User: The target is aminoglycoside 6-adenylyltransferase: MRSEQEMLELIVHTAKDNDHIRAAMINGSRVNPNAQRDIFQDFDIIYFVTDIDSFTNDHTWIERFGEIMILQMPEAMGDPPATNDGHFAYLMQFMDGNRIDLTLFSLAKLSEF
The starting nanobody, numbered sequentially along its chain, is: QVQLVESGGGLVQAGGSLRLSCAASGRTSNVVMMGWFRQAPGKEREFVAAIIGESDTLYYADSVKGRFTISRDNAKNTVYLQMNSLKPEDTAVYYCAALPSHKERGGRRFTYYWGQGTQVTVSS

Backbone model:
């Protein structure tokens, strides 16, 4: 099972390696001292991106986060699918017990107000 | 719930400067972005500048880059827009915006909160 430090380094490194990712936030149980802890680690992440389509046109880029057991993409899996809402989520459960809930937020939506 | 109060608007000659302030109150801990938008008479509201995330990443519209600077105080409850080299086309009502996010089942939700606006008028 990858450590908290290994997961955080991976999340930060991914954001730094991609010019479409302009900012990142880490939320969830890591920042709450009263949060229940166990051997499973949840990472709740927002990437602020220049455009969502650069990521969602080919979902394989998320494989760099690890070996995925379960993937949910709520915006793609609805009936009808929710697209172009300015955000897109990858909810990733990994084989090693880690979890990343990643939200992409489009900075392009700021120009549409 | 987030409440936003703008101040600092006024009349200024072209080439001049103004500093806008936006004081935020209420439930500000979940705010992931704060920024400024503007609306000129007869035009759509447009983005001006934002300060994003814990690292205070700055993001500007092309029309204001190099002239406007967004910043935030140490308590992170007040956001400023320093406007230099003002032009008549900068004349607008300037709105402060805050973007809290909330984790829900199946993803995060984002809701914009807006101030009342402050008038900026740049005379030629």
């Amino acid at each position: 099972m990858r450590s908290e430090q290994e997961m955080l380094e991976l999340i930060v490194h991914t954001a730094k390696d991609n010019d479409h990712i302009r900012a990142a936030m880490i939320n969830g149980s890591r920042v709450n001292p009263n949060a229940q802890r166990d051997i499973f680690q949840d990472f709740d992440i927002i990437y602020f991106v220049t455009d969502i389509d650069s990521f969602t046109n080919d979902h394989t880029w998320i494989e760099r986060f690890g070996e995925i057991m379960i993937l949910q993409m709520p915006e793609a899996m609805g009936d009808p699918p929710a697209t172009n809402d300015g955000h897109f989520a990858y909810l990733m459960q990994f084989m090693d017990g880690n979890r990343i809930d990643l939200t992409l937020f489009s900075l392009a939506k700021l120009s549409e107000f | 719930q987030v409440q936003l109060v703008e101040s600092g608007g006024g009349l200024v000659q072209a080439g001049g400067s103004l500093r806008l302030s936006c004081a935020a109150s209420g439930r500000t801990s979940n705010v992931v972005m704060m920024g400024w938008f503007r609306q000129a008479p007869g035009k759509e509201r447009e983005f001006v500048a934002a300060i994003i995330g814990e690292s205070d990443t700055l993001y500007y519209a092309d029309s204001v880059k190099g002239r406007f600077t967004i910043s935030r105080d140490n308590a992170k409850n007040t956001v400023y827009l320093q406007m230099n080299s003002l032009k008549p086309e900068d004349t607008a009502v300037y709105y402060c915006a805050a973007l809290p996010s909330h984790k829900e089942r199946g993803g995060r939700r984002f809701t914009y909160y807006w101030g009342q606006g402050t008038q900026v008028t740049v005379s030629s």
Where does it sit?

Advisor: It covers target strands bearing hydrophobic Ala23, Met25, Ile46, Phe48 and Phe105 and acidic Asp44 and Asp101, and extends to helical Leu107 and Leu110 and loop residue Phe113. All structures and binding outcomes here are computed, not measured. Each design adds mutations to the incumbent, the best binder so far.

User: In CDR3, Ser101 grazes target Ile46, and Arg109 has no steady partner. How does p.Ser101Val + p.Arg109Thr compare with the start?

Advisor: Its predicted affinity falls short. Val101 packs on Ile46, Thr109 stays unengaged, and binder Arg108 gains a hydrogen bond to target Thr103. These contacts do not explain the decline.

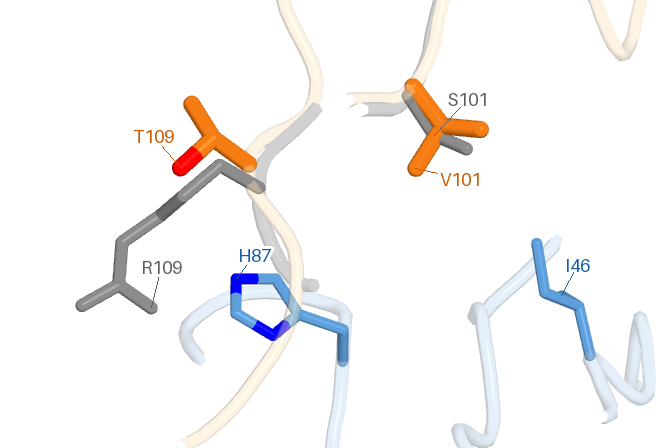
p.Ser101Val + p.Arg109Thr near target Ile46 and His87, with old side chains gray, new ones orange and target residues blue. Here and below, any dashes link polar atoms that lie close in one sampled model; the text follows the consensus of the predictions, so the two can differ.

User: In the same loop, Gly106 brushes target Pro74, while Phe110 lies against target Ile46, His87, Thr103 and Phe105. Verdict on p.Gly106Val + p.Phe110Leu?

Advisor: Strongly detrimental in the prediction, with no reliable pose. Leucine may underfill the ring's space, or valine may restrict a turn that needs glycine.

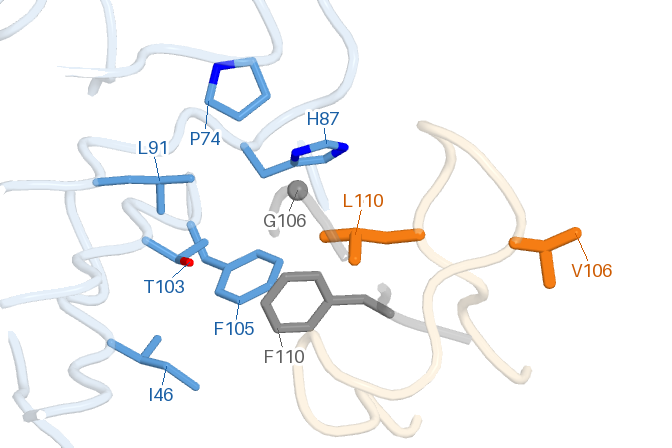
p.Gly106Val + p.Phe110Leu with target Ile46, Pro74, His87 and Phe105.

User: CDR3's Leu99 rests on target Phe105, and Tyr112 on target Phe113. What does p.Leu99Phe + p.Tyr112Arg do to binding?

Advisor: Predicted strength decreases. Phe99 adds target Leu110, and Arg112 hydrogen-bonds to the target backbone at Leu110, Glu112 and Phe113. However, binder Phe37 loses Phe113 and binder Tyr59 loses Leu110. The new polar bonds may not repay the disturbed hydrophobic packing.

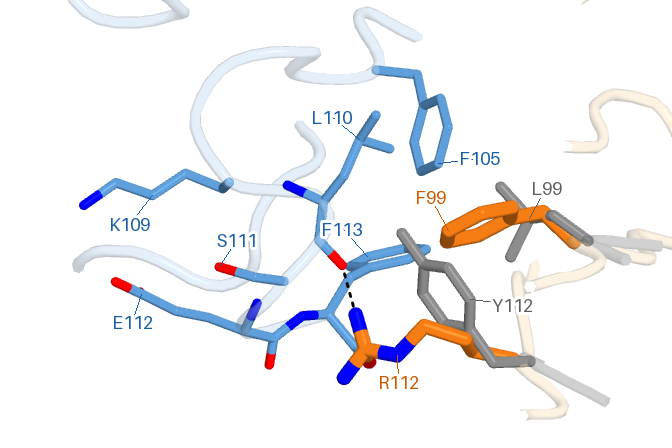
p.Leu99Phe + p.Tyr112Arg with target Phe105, Leu110, Glu112 and Phe113.

User: Thr57 in CDR2 touches target Ala23. How does p.Thr57Arg + p.Tyr112Phe compare?

Advisor: It closely matches the incumbent in predicted affinity and is not kept. Arg57 retains Ala23 and hydrogen-bonds to target Arg22's backbone. Phe112 covers target Leu110 and Phe113, suggesting the tyrosine hydroxyl is dispensable.

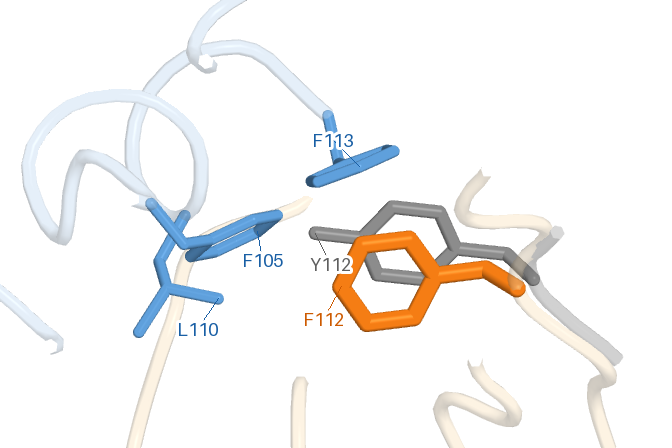
p.Tyr112Phe with target Leu110 and Phe113.

User: Ile52 in CDR2 contacts target Ala23 and Phe48. Verdict on p.Ile52Val + p.Thr57Ile + p.Phe110Asp?

Advisor: The prediction is severely detrimental, and no convincing complex forms. Placing a carboxylate between target Ile46 and Phe105 is probably costly, though the CDR2 mutations may contribute.

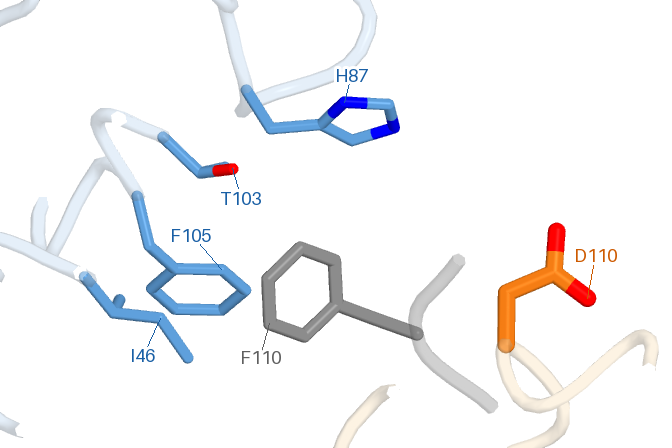
p.Phe110Asp overlaid on the incumbent's pose, with target Ile46, His87, Thr103 and Phe105.

User: What is the impact of p.Ile52Leu + p.Leu99Tyr, at the residues resting on target Phe48 and Phe105 respectively?

Advisor: Predicted binding drops sharply, leaving no dependable pose. Leucine branches differently from isoleucine and tyrosine is bulkier than leucine, so either could spoil a close fit.

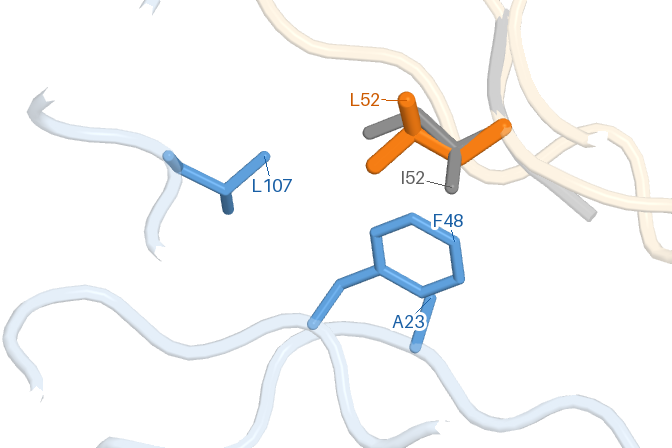
p.Ile52Leu overlaid on the incumbent's pose, with target Ala23, Phe48 and Leu107.

User: CDR1's Val32 packs against target Met25 and Phe48, and CDR2's Gly53 skims Met25. How does p.Val32Thr + p.Gly53Ser + p.Phe110Lys compare?

Advisor: It falls far short in the prediction, without a trustworthy pose. All three bring polar or charged groups to a hydrophobic surface, where shedding water is likely expensive.

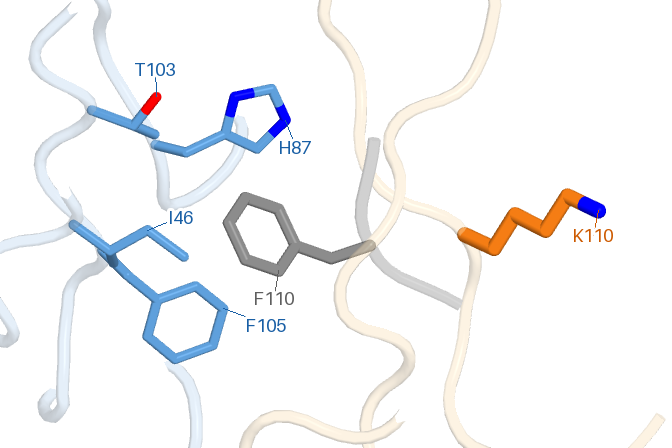
p.Phe110Lys overlaid on the incumbent's pose, with target Ile46, His87, Thr103 and Phe105.

User: Lys103 in CDR3 forms a salt bridge with target Asp101. Verdict on p.Lys103Gly + p.Gly106Phe?

Advisor: Highly detrimental as modelled, and the pose is unresolved. Glycine cannot make that bridge, but a ring replacing Gly106 beside target Pro74 could equally be responsible.

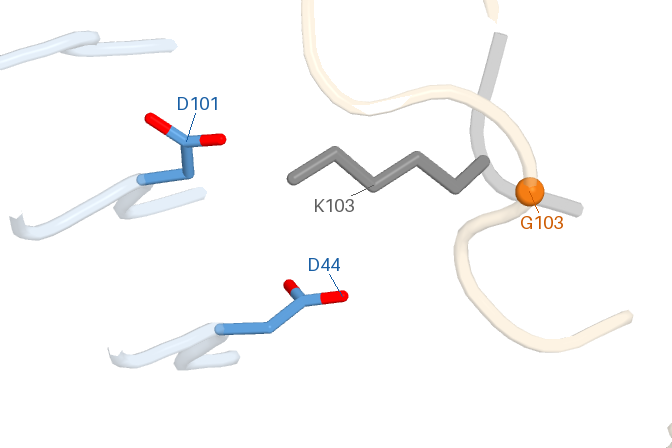
p.Lys103Gly with target Asp44 and Asp101.

User: What is the impact of p.Val32Ile + p.Leu99Ser, where valine meets target Met25 and Phe48 and leucine meets target Phe105?

Advisor: Binding is predicted to weaken. Ile32 additionally reaches target Ile46 and Phe105, but Ser99 hardly meets Phe105 and binder Met33 loses it. Thinner cover on that ring plausibly outweighs the gain.

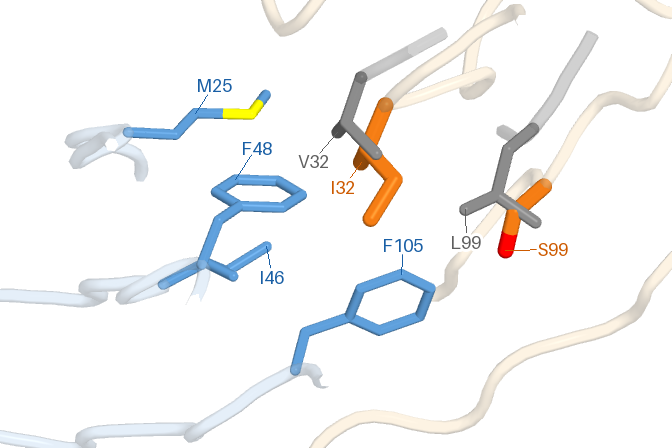
p.Val32Ile + p.Leu99Ser with target Met25, Ile46, Phe48 and Phe105.

User: CDR2's Tyr59 contacts target Leu107 and Leu110. CDR3's Arg108 pairs with target Asp44 and lies on target Ile46 and Thr103. How does p.Tyr59Gln + p.Arg108Lys + p.Tyr112Trp compare?

Advisor: It outperforms the incumbent in predicted affinity and replaces it. Gln59 keeps Leu107, Lys108 keeps Asp44 and Ile46, and binder Met33 gains target Phe48. Trp112 spans target Leu110 and Phe113. Its broad ring may suit that hydrophobic pair, although no mutation is isolated.

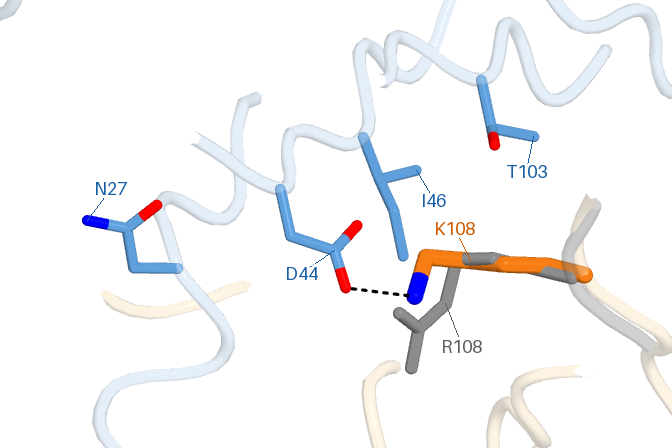
p.Arg108Lys with target Asp44, Ile46 and Thr103.

User: In CDR2, Glu54 leans on target Met25, and Ser55 has no lasting contact. Verdict on p.Glu54Asn + p.Ser55Leu?

Advisor: Predicted to be beneficial, so both carry forward. Asn54 makes a backbone-to-backbone hydrogen bond with target Ala24, bonds to target Ile26's backbone, and packs on Met25 and Ile26. Leu55 covers Ala24 and Ile26. A neutral amide probably suits this strand's exposed backbone better than a carboxylate.

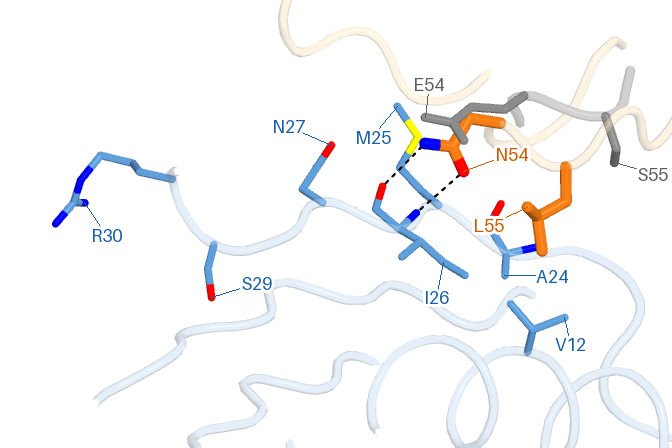
p.Glu54Asn + p.Ser55Leu with target Ala24, Met25 and Ile26.

User: Met33 in CDR1 now touches target Phe48 and Leu110. What is the impact of p.Met33Ile + p.Leu55Asp + p.Lys108Arg?

Advisor: Predicted strength is essentially unaffected, and the incumbent stays. Ile33 trades Leu110 for target Phe105, Asp55 disengages, and Arg108 still pairs with target Asp44. Unless effects cancel, Leu55's packing is optional and either basic residue serves at 108.

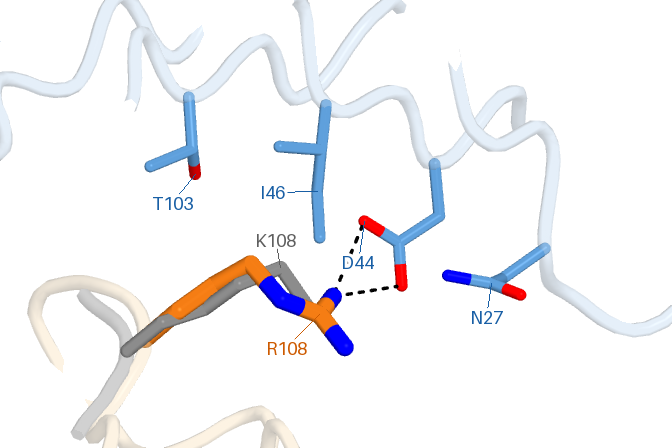
p.Lys108Arg with target Asp44, Ile46 and Thr103.

User: Gly53 lightly touches target Ala24, Met25 and Phe48, while Trp112 covers target Leu110 and Phe113. How does p.Gly53Ala + p.Trp112Gln compare?

Advisor: Its predicted affinity is much lower, with no credible pose. Glutamine gives up the aromatic surface, and alanine may crowd CDR2 against the strand.

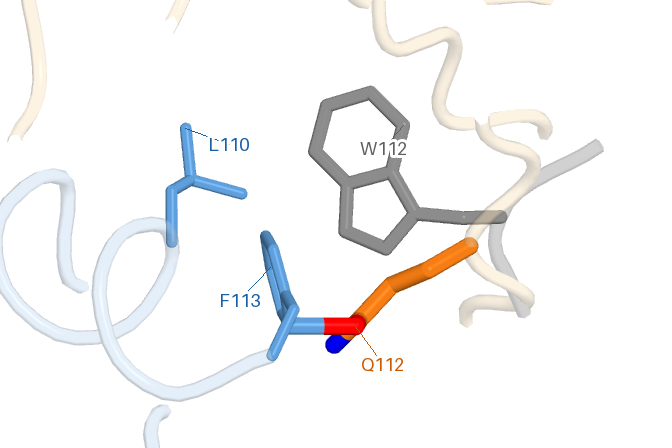
p.Trp112Gln with target Leu110 and Phe113.

User: CDR3's Pro100 has no steady partner, and Lys103 bridges to target Asp101. Verdict on p.Pro100Asn + p.Lys103Arg?

Advisor: Beneficial in the prediction, making this the incumbent. Arg103 bridges to both target Asp42 and Asp101 and packs on target Asp44, despite the like charge of nearby target Arg99. Its wide guanidinium group may fit this acidic cluster better. Asn100 stays off the target but could alter the loop's shape.

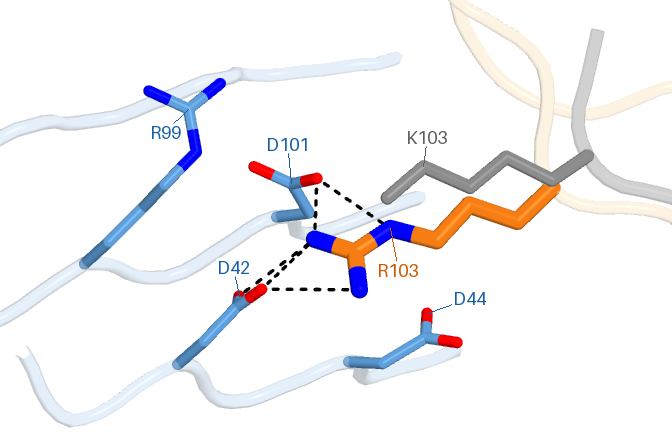
p.Lys103Arg with target Asp42, Asp44, Arg99 and Asp101.

User: Gln59 now only skims target Leu107 and Leu110, and Gly53 still borders target Met25. What is the impact of p.Gly53Thr + p.Gln59Leu?

Advisor: Computed binding strength decreases. Neither new side chain makes more than glancing contact. Binder Ile52 loses target Ala23, and Asn54 loses its backbone bond to target Ala24 and its packing on Ile26. A side chain at 53 probably displaces the loop.

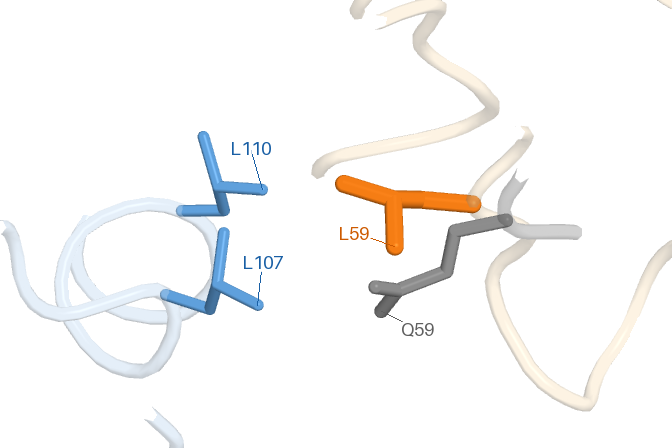
p.Gln59Leu with target Leu107 and Leu110.

User: Ile52 still sits on target Ala23 and Phe48, and Gly106 by target Pro74. How does p.Ile52Tyr + p.Gly53Ala + p.Gly106Pro compare?

Advisor: It is predicted to trail the incumbent badly. Tyr52 keeps both partners, Ala53 packs on target Met25, and Pro106 on Pro74. Yet Asn54 again loses its Ala24 bond and Ile26 packing, and binder Met33 loses Phe48. Added bulk seems to disturb CDR2's alignment with the strand.

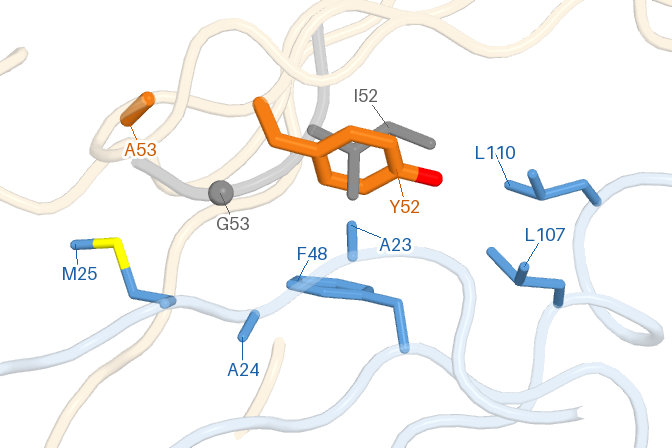
p.Ile52Tyr + p.Gly53Ala with target Ala23, Ala24, Met25 and Phe48.

User: CDR3's Gly107 brushes target Pro74 and Leu91, Arg103 holds its two salt bridges, and Met33 meets target Phe48 and Leu110. Verdict on p.Met33Leu + p.Arg103Ser + p.Gly107Arg?

Advisor: Neutral as predicted, so it is not adopted. Leu33 only grazes Leu110, Ser103 forfeits both bridges, and Arg107 packs on Pro74. Either Arg107 compensates or those bridges matter less than they appear to.

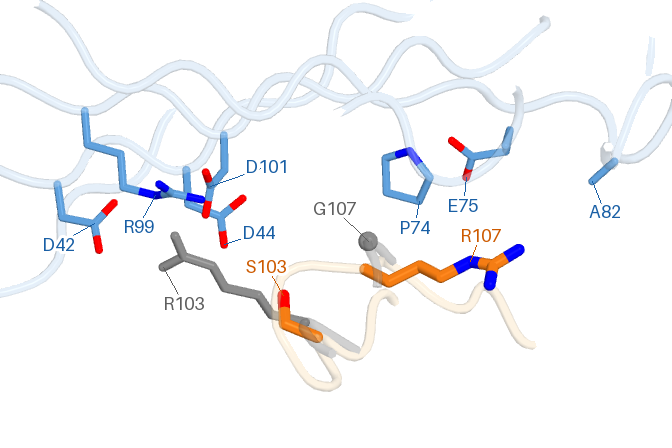
p.Arg103Ser + p.Gly107Arg with target Asp42, Asp44, Pro74 and Asp101.

User: CDR1's Val31 skims target Met25, Leu99 rests on target Phe105, and Ser101 grazes target Ile46. What is the impact of p.Val31Ala + p.Leu99Phe + p.Ser101Gly?

Advisor: Predicted binding falls steeply. Ala31 still skims Met25, Phe99 retains Phe105, and Gly101 loses contact. Framework Arg45 and Phe47 lose target Phe113 and Leu110 respectively, and Arg103 stops packing on target Asp101. The larger ring or a looser CDR3 may shift the binder.

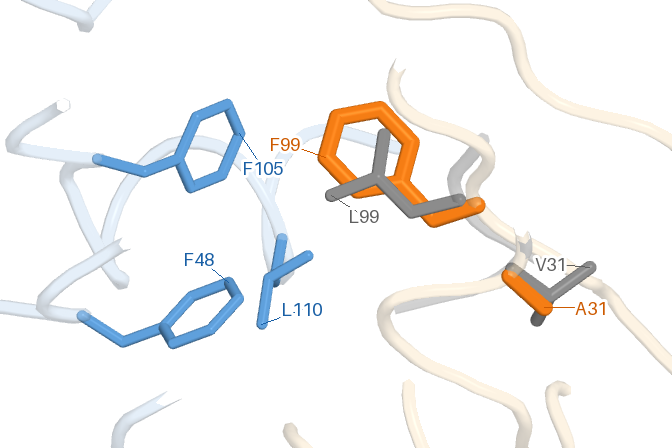
p.Val31Ala + p.Leu99Phe with target Phe48, Phe105 and Leu110.

User: Which design is best overall?

Advisor: The one carrying p.Glu54Asn + p.Ser55Leu + p.Tyr59Gln + p.Pro100Asn + p.Lys103Arg + p.Arg108Lys + p.Tyr112Trp. It is predicted to bind far better than the start, with a confidently modelled interface.
Its sequence is: QVQLVESGGGLVQAGGSLRLSCAASGRTSNVVMMGWFRQAPGKEREFVAAIIGNLDTLQYADSVKGRFTISRDNAKNTVYLQMNSLKPEDTAVYYCAALNSHRERGGKRFTWYWGQGTQVTVSS

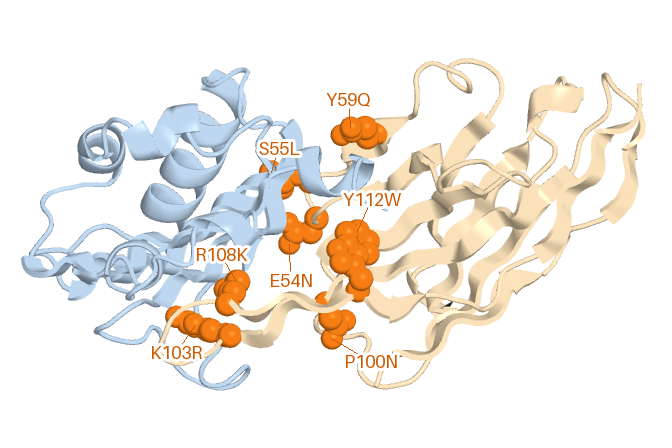
The final complex, with the target pale blue, the binder pale orange and mutated side chains as orange spheres.

User: What does this target want from a binder?

Advisor: The predictions favor close hydrophobic cover of target Met25, Ile46, Phe48 and Phe105, supplied by binder Val32, Ile52, Leu99 and Phe110. They favor an aromatic residue at binder 112, tryptophan in the best design, joining framework Phe37, Phe47 and Trp114 around target Leu110 and Phe113.

At the polar contacts, they favor binder Asn54 bonding to the backbone of target Ala24 and Ile26, and lysine or arginine at binder 108 facing target Asp44. Binder Arg103 suits target Asp42 and Asp101 but appears replaceable, as do binder Met33 and Leu55.

Because mutations come in groups, individual blame is uncertain. Still, the predictions argue against replacing binder Gly53 or Gly106, reshaping Ile52 or Leu99, and giving up the aromatic rings at binder 110 and 112, especially for polar or charged side chains.